The nanobody studied here covers a largely helical surface of a bacterial antitoxin, where aromatic and acidic side chains lie close together beside a short loop. Both the structures and the effects on binding come from computer modelling, and none has been measured.

Target sequence: MAEVTIKIPDDIKDILGEINEMIYVEAVKEIARKKITYVQRRLKEMRKKIAIYEAKYGKSYGEFSQNVPDTLKGHDDWIEWSYLVDIADELAKKIEKLRFLIG

Starting nanobody: QVQLQESGGGLVQPGGSLRLSCAASGSSIRIYYMGWYRQAPGKQRELVAAITRNGNTRYADSVKGRFTISRDNAKNTVYLQMNSLKPEDTAVYYCTALLYETGQTYWGQGTQVTVSS

Predicted complex (target, then binder):
Amino acid sequence: MAEVTIKIPDDIKDILGEINEMIYVEAVKEIARKKITYVQRRLKEMRKKIAIYEAKYGKSYGEFSQNVPDTLKGHDDWIEWSYLVDIADELAKKIEKLRFLIG
Amino acid sequence: QVQLQESGGGLVQPGGSLRLSCAASGSSIRIYYMGWYRQAPGKQRELVAAITRNGNTRYADSVKGRFTISRDNAKNTVYLQMNSLKPEDTAVYYCTALLYETGQTYWGQGTQVTVSS
Repeated sequence: MAEVTIKIPDDIKDILGEINEMIYVEAVKEIARKKITYVQRRLKEMRKKIAIYEAKYGKSYGEFSQNVPDTLKGHDDWIEWSYLVDIADELAKKIEKLRFLIG
Repeated sequence: QVQLQESGGGLVQPGGSLRLSCAASGSSIRIYYMGWYRQAPGKQRELVAAITRNGNTRYADSVKGRFTISRDNAKNTVYLQMNSLKPEDTAVYYCTALLYETGQTYWGQGTQVTVSS
């Protein structure tokens, strides 16, 4: 069990002392639900951009990265595609963590 | 906003070495990618070297074995060690950075590298 200390105004201190401890847990869960919706939208956008690159080159990122053309276009596309793959993975993991937080 | 400041350019004889540095500044930034491009007069810009935050590197074929890219994530700084320099390496070298959160790319002002006897 973790503890967090916050400063609160004296005039609301007694009211907060009567609040059910579960209200703080439910507040965290509600914030997590809203954040999941936002992160899911971002992930969908990144996957759409990845799909555009897959269509452009007719291959997966893994296949493309093994033999990137030694051209400005090939290198610039590799940079953006590698970024999109990495950020999509981070967003997917963030969704998993947020779902665990909700229970 | 991100600002990139290059340093380390100059005049060097063929076969010599130079070390370029580029520091990224700005509040609360995470950088996915840093790299070096170059452009000689009358030629297209070309990639020289790139490094991701995970340490993955890529080099243009023309510099492989002679140039080494590295980065210091704590300082948001990228380095390019240039050895065995040739006259054809003469160019303005530009630092670039791609921000993780936005996917936006920033460019430095450039630093001149001249390889001449």

Residues are numbered sequentially along each chain, without an antibody numbering scheme. The covered surface runs from the target's Tyr61 and Ser65, through loop residues Val68 and Asp70, to a helix bearing His75, Trp78, Ile79, Ser82, Tyr83, Asp86, Ile87 and Glu90. Each trial alters the current lead, the best design so far, which at first is the starting nanobody.

## Trial 1

What happens when CDR3 receives L98V and G103S? The pair is predicted to be strongly deleterious. In the current lead, Leu98 rests against the target's Tyr83, and the Gly103 backbone hydrogen-bonds to it. The variant cannot be placed reliably, so its contacts are unknown. Valine's shorter reach or the loss of glycine's flexibility could be responsible.

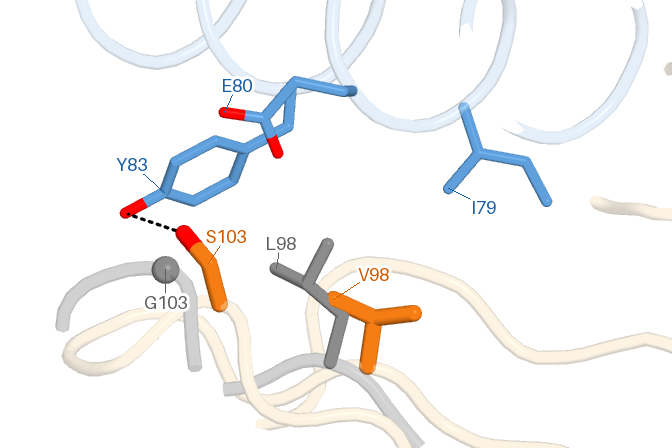
L98V and G103S near the target's Ile79, Glu80 and Tyr83, with old side chains gray, new ones orange and target residues blue. These views use one predicted model apiece and draw its polar contacts as dashes; the description keeps to bonds found in a majority of the models.

## Trial 2

How do Y100F and G103Y fare in the same loop? They bring a predicted loss. Lacking a hydroxyl, Phe100 gives up hydrogen bonds to the target's Asp86 and Glu90, while Tyr103 trades a backbone hydrogen bond to the target's Tyr83 for packing. The binder's Leu98 also loses Tyr83, and its Tyr32 and Tyr37 lose hydrogen bonds, suggesting that the disturbance spreads beyond CDR3.

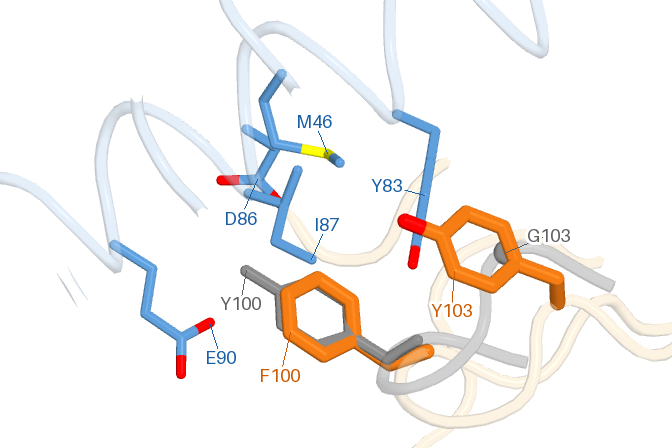
Y100F and G103Y with the target's Tyr83, Asp86, Ile87 and Glu90.

## Trial 3

Do L99V and E101T, also in CDR3, change anything? They are predicted to be deleterious. Both positions only graze the target's Tyr83 before and after, and Glu101's faint contact with the target's Arg42 disappears. These small changes do not explain the result.

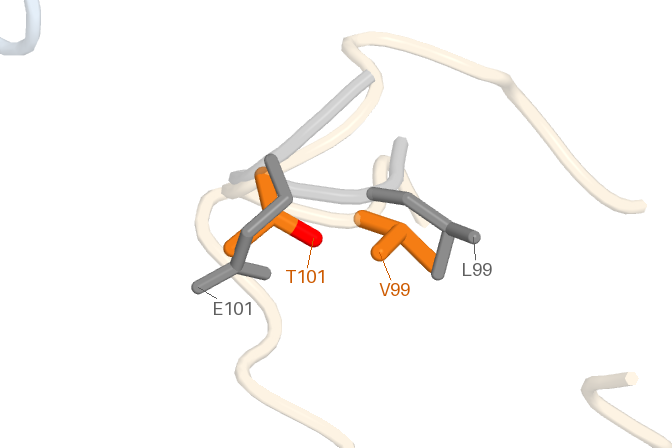
E101T and L99V, with no target residue close enough to be drawn.

## Trial 4

What if arginine enters CDR1 and CDR3 through Y32R and Y100R? The result is a large predicted loss, with no dependable pose. The binder's Tyr32 lies against the target's Ser82, Tyr83 and Asp86, and its Tyr100 stretches from Tyr83 to Glu90. Arginine might seem suited to this acidic patch, but charge evidently does not guarantee a fit.

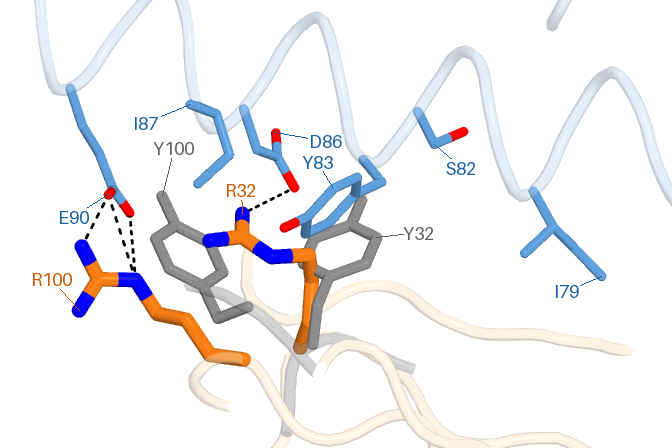
Y32R and Y100R beside the target's Ser82, Tyr83, Asp86 and Glu90.

## Trial 5

Where do Y32N and Y33D in CDR1 take the design? They lead to a predicted loss. Asn32 still touches the target's Tyr83 but lacks tyrosine's hydrogen bonds to Ser82. Tyr33 had covered the target's Ile79, whereas Asp33 sits near its Asp86, where like charges probably repel. The binder's Arg30 also loses its salt bridge to the target's Glu90.

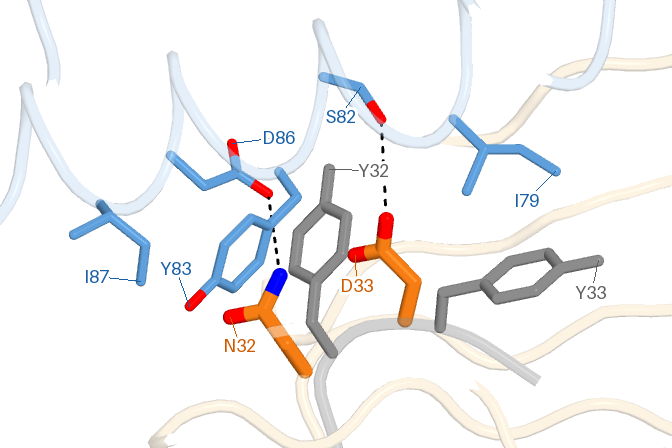
Y32N and Y33D with the target's Ile79, Ser82, Tyr83 and Asp86.

## Trial 6

What comes of pairing L98T with Y100R in CDR3? The combination is predicted to be highly deleterious, and its position on the target is uncertain. Both original side chains lean on the target's Tyr83, so a smaller polar residue and a long charged one may remove nonpolar support. Neither substitution is tested alone.

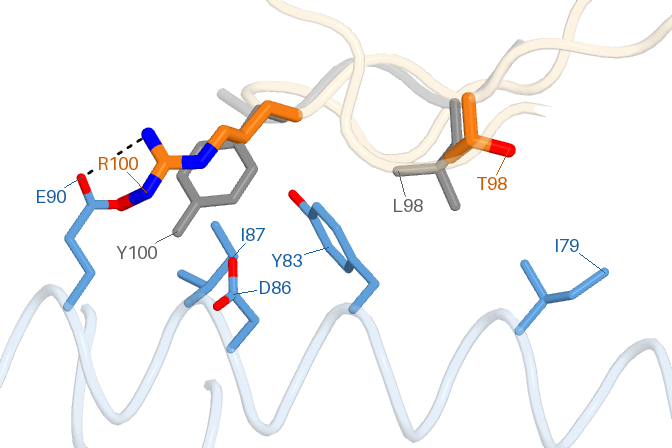
Y100R and L98T near the target's Ile79, Tyr83, Asp86 and Glu90.

## Trial 7

How does the design respond to R58D in CDR2 and Y100V in CDR3? The pair is predicted to be beneficial and enters the current lead. Arg58 had hydrogen-bonded to the target's Ser65 backbone and touched Val68 and Trp78. The shorter Asp58 stays against Trp78 and hydrogen-bonds to the target's His75, a plausible partner for a carboxylate.

Val100 keeps the backbone hydrogen bond to the target's Tyr83 but sheds tyrosine's side-chain contacts, and the binder's Tyr32 loses its bond to the target's Ser82 side chain. Either substitution, or both, could supply the gain.

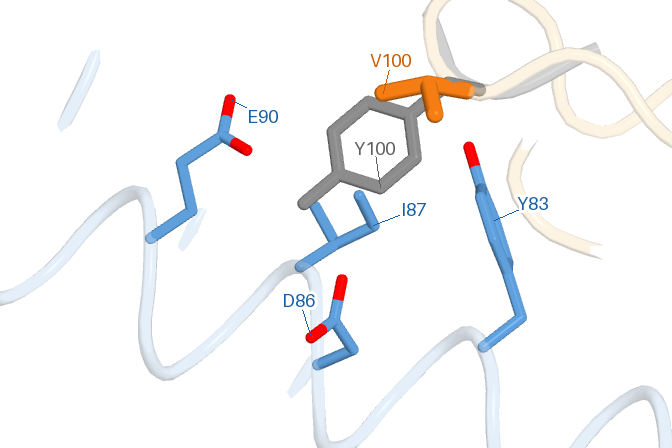
Y100V beside the target's Tyr83, Asp86, Ile87 and Glu90.

## Trial 8

What do Y32V in CDR1 and R53N in CDR2 do? Together they give a large predicted loss. Val32 still meets the target's Tyr83 and Asp86 but cannot replace tyrosine's hydrogen bond to the Ser82 backbone. Neutral Asn53 gives up arginine's salt bridges to the target's Asp86 and Glu90. Contacts shift elsewhere too, but these lost polar links are a likely cost.

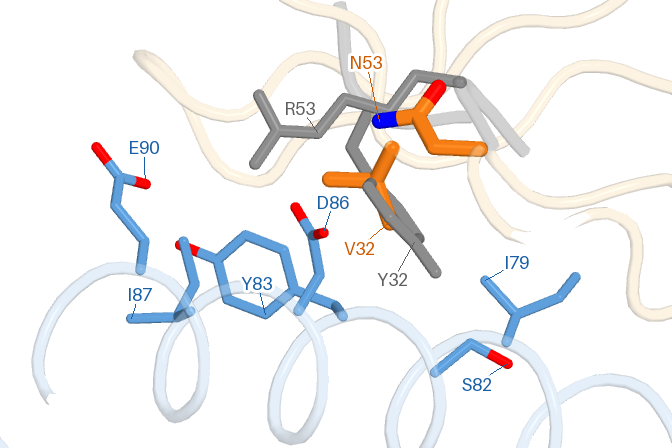
Y32V and R53N with the target's Ser82, Tyr83, Asp86 and Glu90.

## Trial 9

What follows from Y59H in CDR2 with V100Y, which restores the original CDR3 residue? The change is predicted to be strongly deleterious. The binder's position 59 only brushes the target's His75 either way, while Tyr100 regains hydrogen bonds to the target's Asp86 and Glu90 and packing against Ile87. The contacts do not account for the loss, a reminder that a richer interface need not score better.

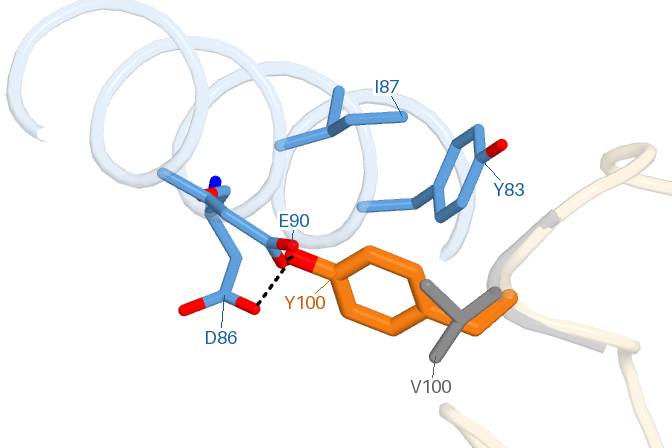
V100Y next to the target's Tyr83, Asp86, Ile87 and Glu90.

## Trial 10

How much difference do Y32F in CDR1 and D58E in CDR2 make? They cause a large predicted loss, and the model finds no convincing placement. Phe32 lacks the hydroxyl available for bonding to the target's Ser82 backbone. Glu58 keeps the charge but adds a carbon, which may spoil the fit to the target's His75.

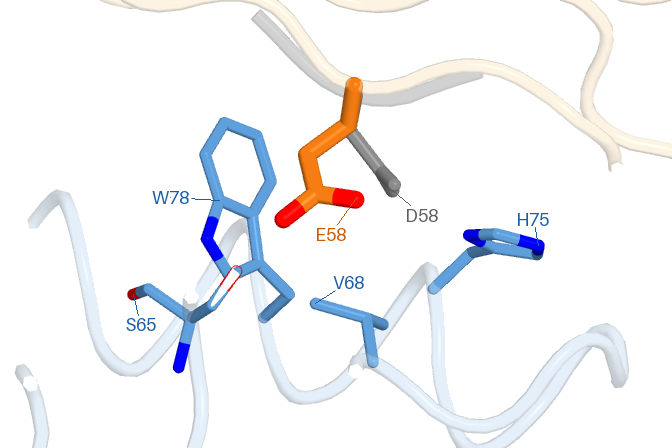
D58E laid onto the earlier design's pose, with the target's Ser65, Val68, His75 and Trp78.

## Trial 11

And what of Y32H in CDR1 with N56D in CDR2? This is a predicted gain, and both substitutions join the current lead. His32 preserves tyrosine's packing and now hydrogen-bonds to the target's Ser82, Asp86 and Tyr83 backbone. A compact ring that can donate and accept hydrogen bonds seems well suited here.

Where Asn56 touched the target's Trp78, Asp56 contacts and hydrogen-bonds to the target's Tyr61. The binder's Ala50 and Asp58 pick up the target's Trp78 and Val68, respectively, while framework Tyr37 loses the target's Leu72 and Asp76. The credit cannot be divided between the substitutions.

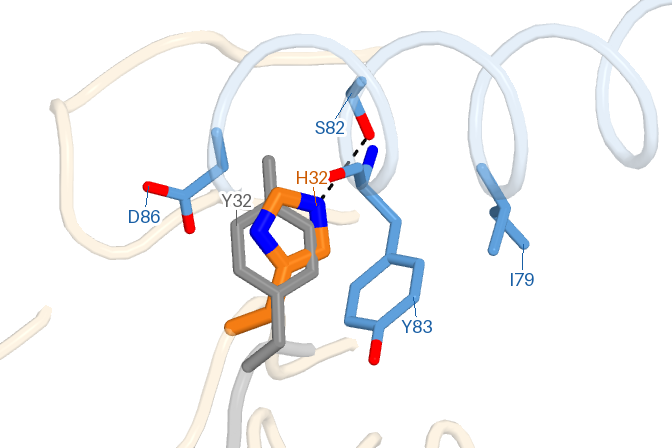
Y32H with the target's Ile79, Ser82, Tyr83 and Asp86.

## Trial 12

What is the effect of T52S and R53L in CDR2? They are predicted to be severely deleterious, leaving the pose unresolved. Serine removes a methyl group from a residue that lies against the target's Trp78. Leucine cannot form Arg53's salt bridges to the target's Asp86 and Glu90, which may be the greater cost.

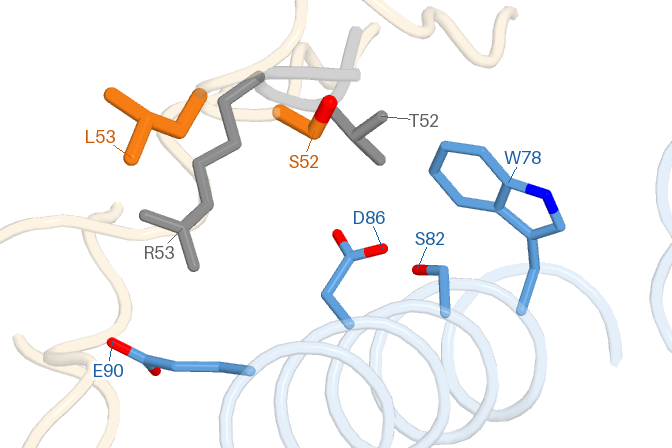
R53L and T52S near the target's Trp78, Ser82, Asp86 and Glu90.

## Trial 13

How does CDR2 respond to D56P and T57S? The outcome is a predicted loss. Pro56 forfeits aspartate's hydrogen bond and only skims the target's Tyr61, and it may also constrain the loop. The binder's position 57 has little target contact either way, making position 56 the likelier cause.

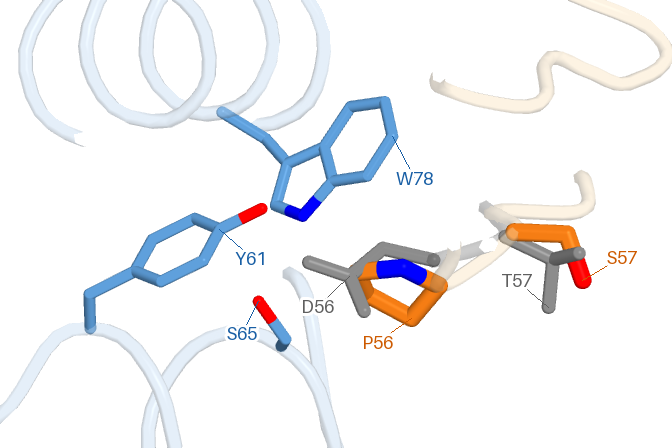
D56P and T57S beside the target's Tyr61, Ser65 and Trp78.

## Trial 14

What happens with H32T in CDR1 and E101V in CDR3? The predicted loss is large, and no trustworthy complex emerges. Glu101 hardly touches the target, whereas His32 bonds to its Ser82, Tyr83 and Asp86. Threonine is polar, but probably too short to span that site.

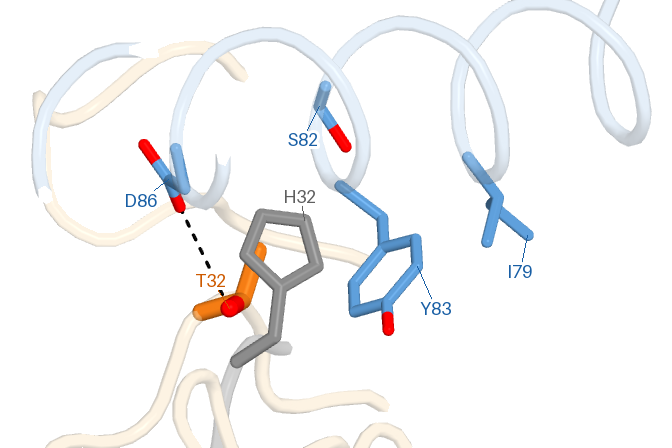
H32T with the target's Ile79, Ser82, Tyr83 and Asp86.

## Trial 15

What results from R30G in CDR1 and R53I in CDR2? The pair is predicted to be strongly deleterious. Arg30 had formed a salt bridge with the target's Glu90, and Arg53 with both Asp86 and Glu90. Gly30 makes no lasting contact and Ile53 only grazes Asp86, so the acidic patch loses these positive partners, a likely reason for the drop.

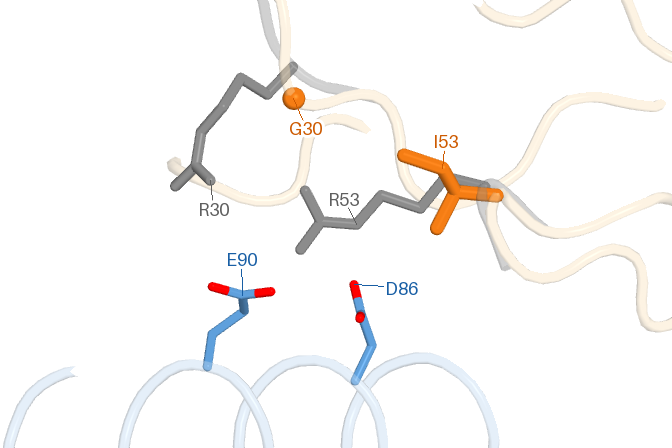
R53I and R30G near the target's Asp86 and Glu90.

## Trial 16

How do D58F in CDR2 and E101L in CDR3 compare with the current lead? They produce a large predicted loss. Phe58 spreads across the target's Val68, Asp70, His75 and Trp78 but cannot keep aspartate's hydrogen bond to His75. Position 101 of the binder stays peripheral. The added packing apparently fails to compensate.

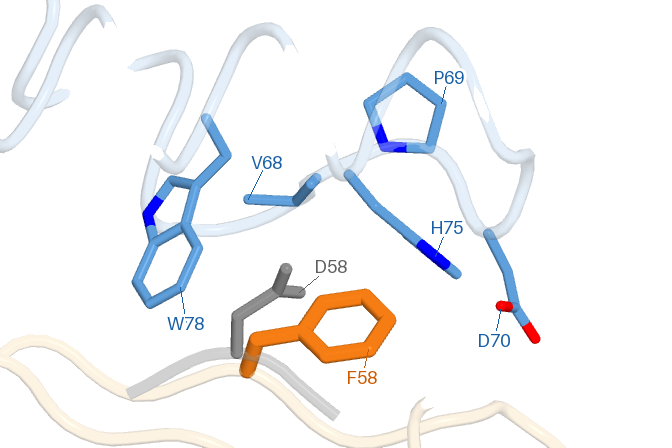
D58F among the target's Val68, Pro69, Asp70, His75 and Trp78.

## Trial 17

What about D58W in CDR2 with T102G in CDR3? This pair is predicted to be highly deleterious. Trp58 covers the same target residues as phenylalanine and likewise lacks the His75 hydrogen bond, while the binder's Asp61 loses packing against the target's Asp70. The binder's position 102 remains marginal. Similar results with different accompanying substitutions suggest that bulky rings suit position 58 poorly.

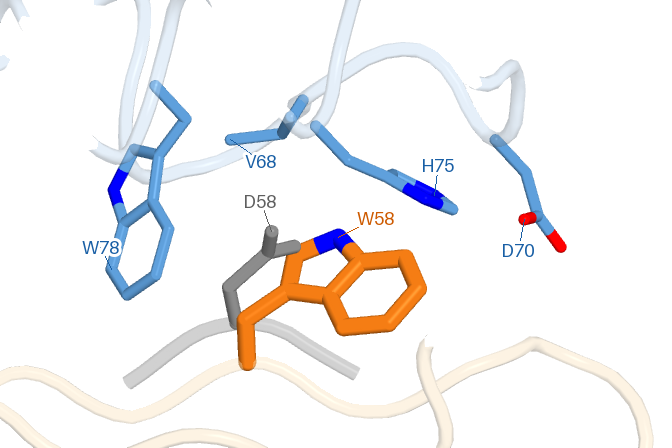
D58W among the target's Val68, Asp70, His75 and Trp78.

## Trial 18

Where do R53V and D56S in CDR2 leave the design? They give a predicted loss. Val53 drops the salt bridges to the target's Asp86 and Glu90, and Ser56 lets go of the target's Tyr61. The binder's Tyr37 regains its hydrogen bond to the target's Asp76, which seems insufficient compensation, and its Ala50 loses the target's Trp78.

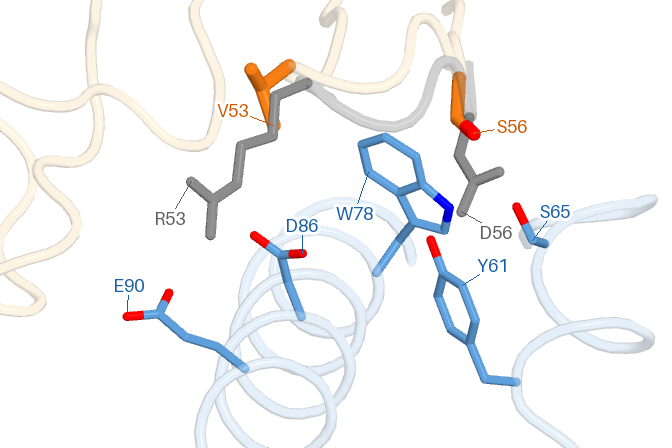
D56S and R53V with the target's Tyr61, Ser65, Trp78, Asp86 and Glu90.

## What this target wants

The best design comes from trial 11 and carries Y32H, N56D, R58D and Y100V. It shows a large predicted gain over the starting nanobody, with a confidently modelled interface.

Final sequence: QVQLQESGGGLVQPGGSLRLSCAASGSSIRIHYMGWYRQAPGKQRELVAAITRNGDTDYADSVKGRFTISRDNAKNTVYLQMNSLKPEDTAVYYCTALLVETGQTYWGQGTQVTVSS

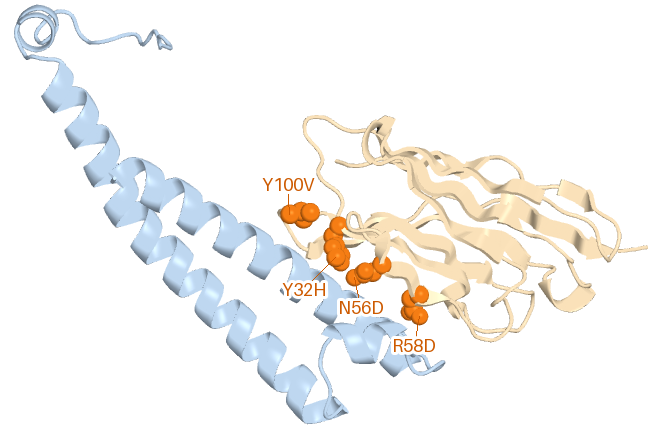
The final complex, with the target pale blue, the binder pale orange and side chains that differ from the start as orange spheres.

Because substitutions come in pairs, preferences at single positions are inferences. The predictions favor arginines at binder positions 30 and 53, facing the target's Asp86 and Glu90, and histidine at 32, bonding to its Ser82, Tyr83 and Asp86. In CDR2 they favor short acidic side chains, with Asp56 meeting the target's Tyr61 and Asp58 meeting its His75.

Packing completes the modelled interface: the binder's Tyr33 covers the target's Ile79, Leu47 meets His75, Ala50 and Thr52 flank Trp78, and Leu98 rests on Tyr83. At binder position 100, a compact valine appears sufficient, with the backbone supplying the hydrogen bond to Tyr83.

The predictions argue against removing the charge at binder position 53, lengthening or enlarging Asp58, shrinking Leu98, replacing Gly103, putting an acid at 33, or placing arginine at 32 or 100. Overall, they favor well-matched polar partners over added bulk.